Nanobody substitutions against a plasmid stabilization protein

The target is a plasmid stabilization protein from Salegentibacter, possibly a single domain of it.

Target sequence: MAKDKPGAARKFKTDLLSEIRKISDYPYSFRPSIYFENENIREMIFKGYVIIFRIDSENKLILVFALLKHEDFPQ

Starting nanobody and first template, numbered sequentially: QVQLVESGGGLVQAGGSLRLSCAASGFTFSSYVMYWYRQAPGKEREWVAAIIVLFDVTEYADSVKGRFTISRDNAKNTVYLQMNSLKPEDTAVYYCYVFVRRDYWGQGTQVTVSA

Predicted starting complex, target first:
């Protein structure tokens, strides 16, 4: 659906990357993921999608590793 | 079982091109972010490119921007790295990577760029 309108799709991608970049500022301010039972795996909600990332504070690294539609997550 | 299998490496002259492939299995391909890393002899492994598979959203290390393109084929569960305008400093073993509850690395594919 996001690929049906090229200009809207470009804005969506730009906005997504902008939100992902905010993770590095305060990664622990995002809620822990209930799906991974790990305090270093956090979630961000963006326009009906769940962005899941891992905090590796030992190496000062944030790894975004999964994006899922919100309704596709098993409860 | 998550598996990542890289291919397409080889020897190429500077200025040339190569296309690497990473065939993925054992996880829901579209739900994850796929990464390319590389490691030159005597150096630390470094990030090269990433793709958010679901949206075809890509990012690149500064050293490869404009020369390398990451892409995917959802029907084949495969990620690609098109490498153009290759330089001797691109010589490395290239690894495909994904995190699915733990780190998974491919076996690597050697890319050698001669002057």
């Amino acid at each position: 659906m996001a690929k049906d309108k090229p200009g809207a799709a470009r804005k969506f991608k730009t906005d997504l990357l902008s939100e992902i970049r905010k993770i590095s500022d305060y990664p622990y301010s995002f809620r822990p993921s209930i799906y991974f039972e790990n305090e270093n795996i956090r979630e961000m909600i963006f326009k009906g999608y769940v962005i899941i990332f891992r905090i590796d504070s030992e190496n000062k690294l944030i790894l975004v590793f999964a994006l899922l539609k919100h309704e596709d997550f098993p409860q | 079982q998550v598996q990542l299998v890289e291919s397409g490496g080889g020897l190429v002259q500077a200025g040339g091109s190569l296309r690497l492939s990473c065939a993925a299995s054992g996880f829901t391909f579209s739900s994850y972010v796929m990464y390319w890393y590389r490691q030159a002899p005597g150096k630390e492994r470094e990030w090269v490119a990433a793709i958010i598979v679901l949206f075809d959203v890509t990012e690149y290390a500064d050293s490869v921007k404009g020369r390398f393109t990451i892409s995917r084929d959802n029907a084949k569960n495969t990620v690609y790295l098109q490498m153009n305008s290759l330089k001797p400093e691109d010589t490395a073993v290239y690894y495909c990577y994904v995190f699915v509850r733990r780190d998974y690395w491919g076996q690597g594919t050697q890319v050698t760029v001669s002057a």

All structures and binding outcomes here are computed predictions, and none has been tested experimentally.

Trial 1. How should the V33->W + Y97->L variant rank against the template in predicted binding?

Result: Far below it. In the template, CDR1 residue V33 lies against target strand residues V64 and F65, with a backbone hydrogen bond to F65. Y97 in CDR3 touches target L63 and hydrogen-bonds to R54. The variant has no reliable pose. Tryptophan may crowd the strand, and leucine lacks tyrosine's hydroxyl.

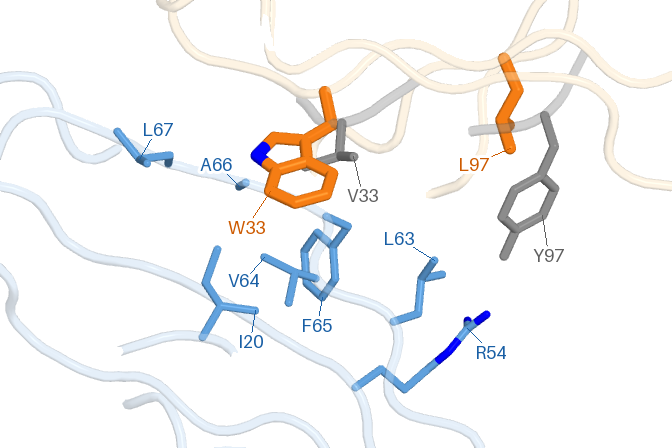
V33->W + Y97->L near target R54 and L63 to L67, with old side chains gray, new ones orange and target residues blue. These views use one predicted model apiece and draw its polar contacts as dashes; some don't hold up in repeat predictions, and the text doesn't count them.

Trial 2. If we swap in S31->T + Y32->R, does the modelled binder hold on any differently?

Result: Yes, it holds on better. In CDR1, T31 keeps serine's backbone hydrogen bond to target L67 and adds contact with L68, plausibly through its extra methyl group. R32 retains tyrosine's contact with target A66 but loses F65, while binder L54 gains target L67. This becomes the template.

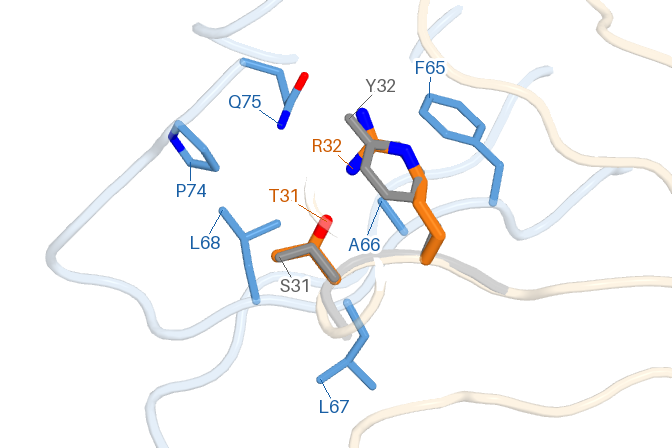
S31->T + Y32->R beside target F65 to L68.

Trial 3. What would you expect V33->A + D103->A to do to binding strength?

Result: Probably weaken it greatly. No dependable pose emerges. Alanine offers target V64 and F65 less surface than valine and cannot form the salt bridge that D103, in CDR3, makes with target R54. Either loss could matter.

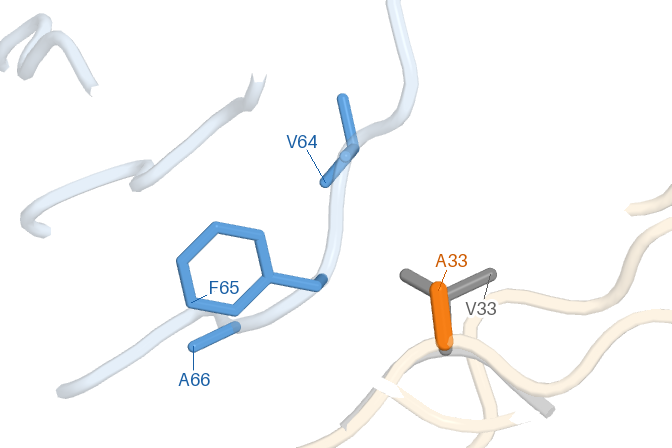
V33->A beside target V64, F65 and A66.

Trial 4. Does I52->F + V57->I improve or worsen predicted binding?

Result: Neither; it looks neutral. In CDR2, F52 extends isoleucine's contact with target L67 to I20 and V64. I57 meets target helix residues K13 and L17, as valine does. Binder R32 loses target A66, perhaps offsetting the gain. The template stays.

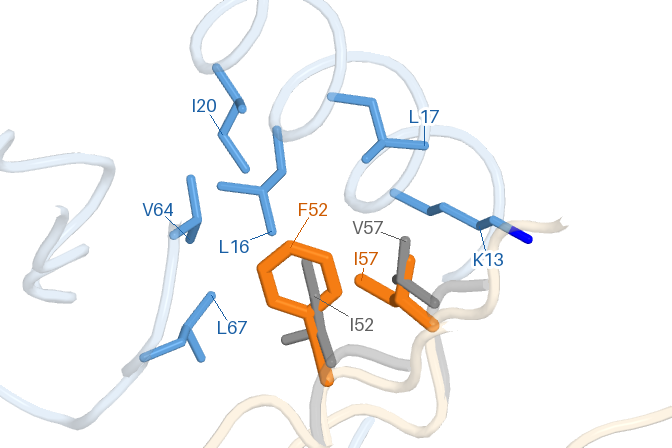
I52->F + V57->I among target K13, L17, I20, V64 and L67.

Trial 5. Does F99->H + D103->E leave predicted affinity intact?

Result: No, it drops. In CDR3, H99 keeps phenylalanine's contacts with target R54, L63 and F65 but loses I41. Its polar ring may suit this largely oily patch less well. E103 only grazes target R54, so preserving the charge does not preserve the salt bridge.

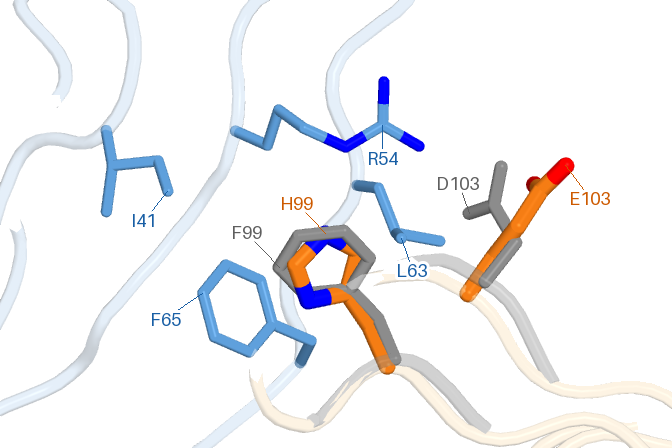
F99->H + D103->E near target I41, R54, L63 and F65.

Trial 6. Where should V33->L + D103->E rank against the template in modelled binding?

Result: Far below it. L33 keeps valine's contacts and adds target A66, but E103 has no stable partner. Binder L54 loses target L67, and two hydrogen bonds disappear: binder Y97 to target R54, and binder R101 to the backbone of target Y35. The longer side chains may shift the whole fit.

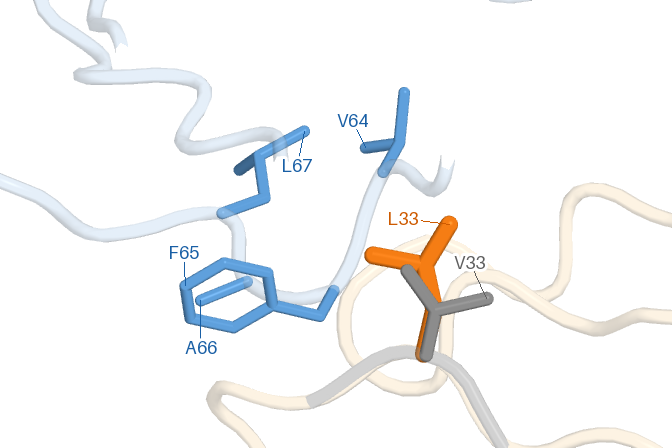
V33->L against target V64 to L67.

Trial 7. With E59->F + Y97->T swapped in, does the predicted hold change?

Result: Yes, it weakens sharply, and the binder cannot be placed with confidence. E59 in CDR2 rests on target L17 and pairs with R21, a salt bridge phenylalanine cannot make. Threonine is probably too short to replace Y97 against target L63 and R54.

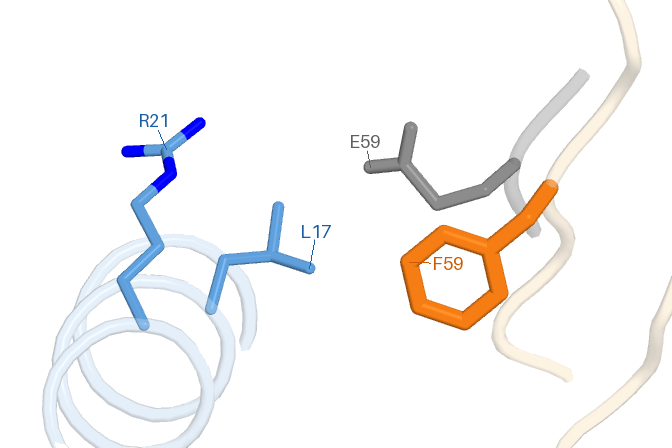
E59->F near target L17 and R21.

Trial 8. What is V33->F + D103->W expected to do to binding strength?

Result: Probably weaken it severely. There is no trustworthy pose. Phenylalanine may not fit where valine meets target V64 and F65, and tryptophan removes the charge that pairs with target R54.

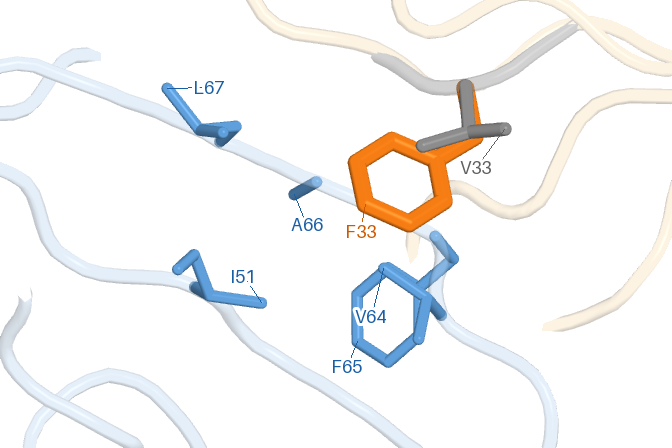
V33->F near target V64 to L67, with the variant laid onto the template's pose.

Trial 9. Is predicted binding better or worse with F55->V + V57->I?

Result: Better. In CDR2, V55 keeps target Y49 and L67 but gives up phenylalanine's contact with F12 and a backbone hydrogen bond to K13. I57 still touches target K13 and trades L17 for F12. Binder V33 gains target A66 and binder L54 gains L68, while binder R32 loses A66 and Y97 loses its bond to target R54. The smaller residue may let the loop settle differently. This becomes the template.

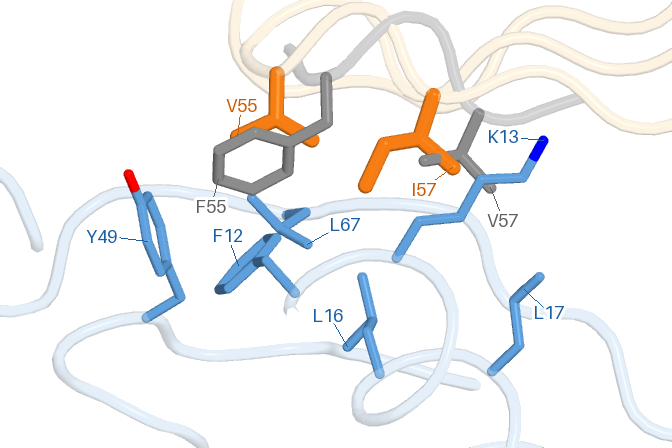
F55->V + V57->I among target F12, K13, L17, Y49 and L67.

Trial 10. Does modelled affinity stay intact with V33->P + Y35->P?

Result: No, it falls steeply, with no credible pose. Binder Y35 in CDR1 lies against target L63 and hydrogen-bonds to the backbone of V64. Proline has neither its aromatic ring nor its hydroxyl, and lacks the backbone NH that position 33 could offer target F65.

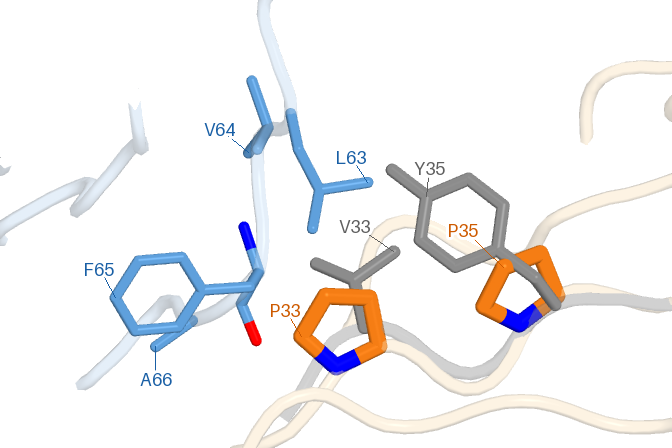
V33->P + Y35->P along target L63 to A66, with the variant laid onto the template's pose.

Trial 11. How should T31->L + L54->F rank against the template in predicted binding?

Result: Far below it. The pose becomes uncertain. In the template, T31 meets target L67 and L68, and L54 in CDR2 touches both plus Y49. Enlarging two residues that share these partners may overcrowd the site.

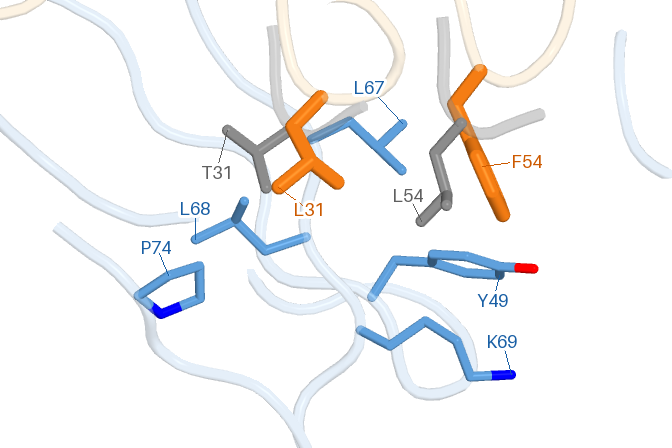
T31->L + L54->F near target Y49, L67 and L68.

Trial 12. If we swap in I52->F + F99->M, does the modelled grip change?

Result: Yes, it improves. F52 again adds target I20 and V64 to L67, bridging helix and strand. M99, flexible and nonpolar, keeps phenylalanine's contacts with target R54, L63 and F65. Since I52->F also appears in a neutral pair, its own contribution is unclear. This becomes the template.

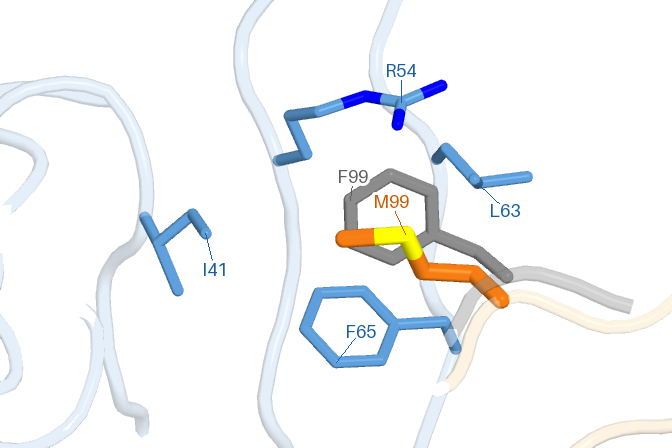
F99->M near target I41, R54, L63 and F65.

Trial 13. What would you expect Y35->H + L54->I to do to binding strength?

Result: Probably weaken it greatly. I54 keeps leucine's target partners Y49, L67 and L68. Binder H35 hardly reaches target L63 and V64, losing tyrosine's packing and hydrogen bond. That makes the shorter histidine the likelier cause.

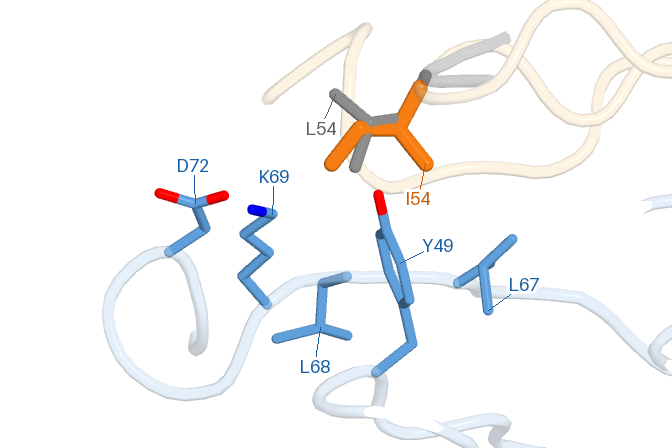
L54->I beside target Y49, L67 and L68.

Trial 14. Does V100->M + R101->W improve or worsen predicted binding?

Result: It worsens it substantially, leaving no reliable pose. In the template's CDR3, V100 just brushes target F36 and F65, while R101 leans on F36 and hydrogen-bonds to the backbone of target Y35. The bulkier pair may not fit beside this target loop.

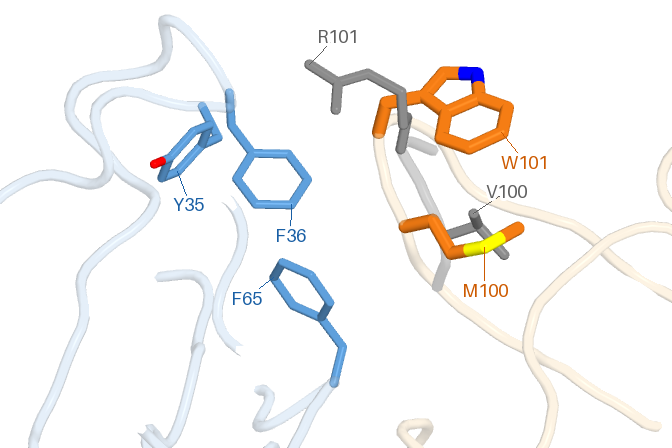
V100->M + R101->W near target Y35, F36 and F65.

Trial 15. Does F52->Y + R101->L leave predicted affinity intact?

Result: Yes, it is about the same. Y52 keeps target I20 and L67 and exchanges V64 for L17, which binder I57 also gains. L101 loses arginine's hydrogen bond but still contacts target F36, suggesting the bond is dispensable here. The template stays.

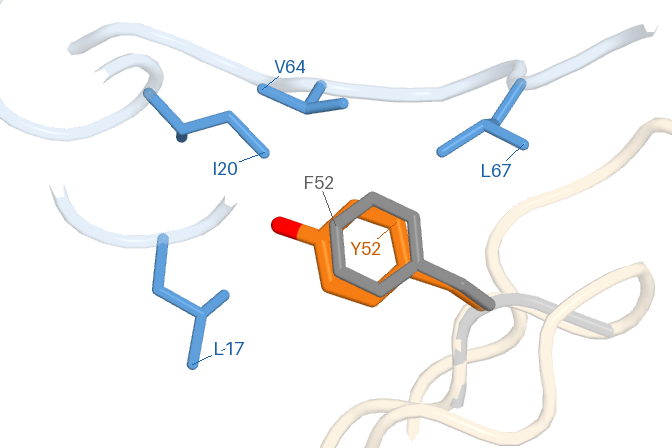
F52->Y among target L17, I20, V64 and L67.

Trial 16. Where should Y97->I + R101->N rank against the template in modelled binding?

Result: Far below it. Neither new residue makes lasting contact, so target L63 loses Y97, and the target's Y35 and F36 loop loses R101. Binder V33 also loses target A66. Both replacements may simply be too short.

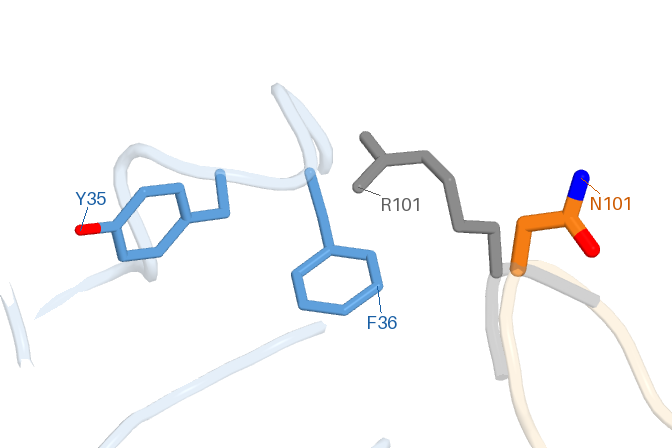
R101->N near target Y35 and F36.

Trial 17. With F52->D + R101->Q swapped in, does the predicted hold change?

Result: Yes, it weakens drastically, with no convincing pose. Aspartate brings a charge where the ring meets oily target I20, V64 and L67, which is probably costly. Glutamine may also cover target F36 less well than arginine.

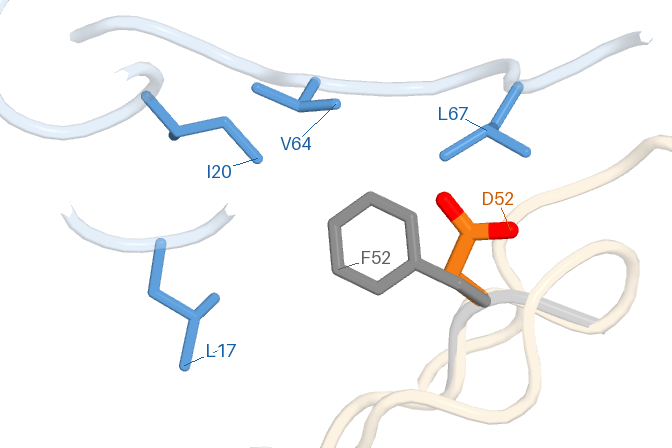
F52->D near target I20, V64 and L67, with the variant laid onto the template's pose.

The best design carries S31->T + Y32->R + I52->F + F55->V + V57->I + F99->M. Its predicted binding is far better than the start's, with moderate confidence in the interface.

Final sequence: QVQLVESGGGLVQAGGSLRLSCAASGFTFSTRVMYWYRQAPGKEREWVAAIFVLVDITEYADSVKGRFTISRDNAKNTVYLQMNSLKPEDTAVYYCYVMVRRDYWGQGTQVTVSA

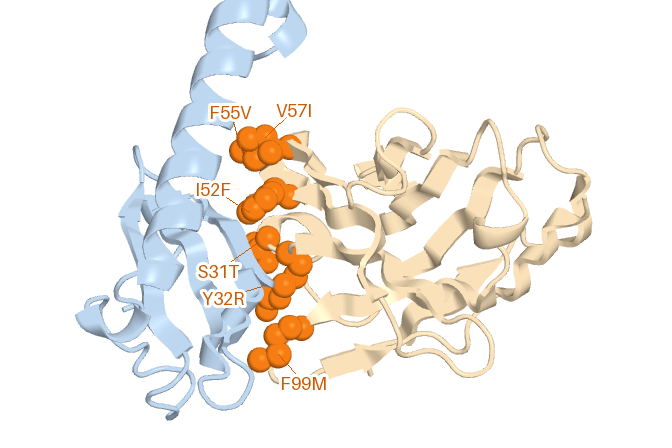
The final complex, with the target pale blue, the binder pale orange and side chains that differ from the start as orange spheres.

The predictions favor a binder that follows the target's L63 to L68 strand, with hydrogen bonds from T31, V33 and Y35 to its backbone. In CDR2 they favor nonpolar cover for the target's helix and strands: an aromatic at 52, leucine at 54, valine at 55 and isoleucine at 57. In CDR3 they favor Y97 against target L63, nonpolar methionine at 99, arginine or possibly leucine at 101 against target F36, and aspartate at 103 for target R54.

Every variant replacing binder V33, Y35, Y97 or D103 is predicted to bind worse, as are those with a charge at 52, histidine at 99 or extra bulk at both 31 and 54. Substitutions always come in pairs, so these are changes to avoid without certainty about any single residue's effect.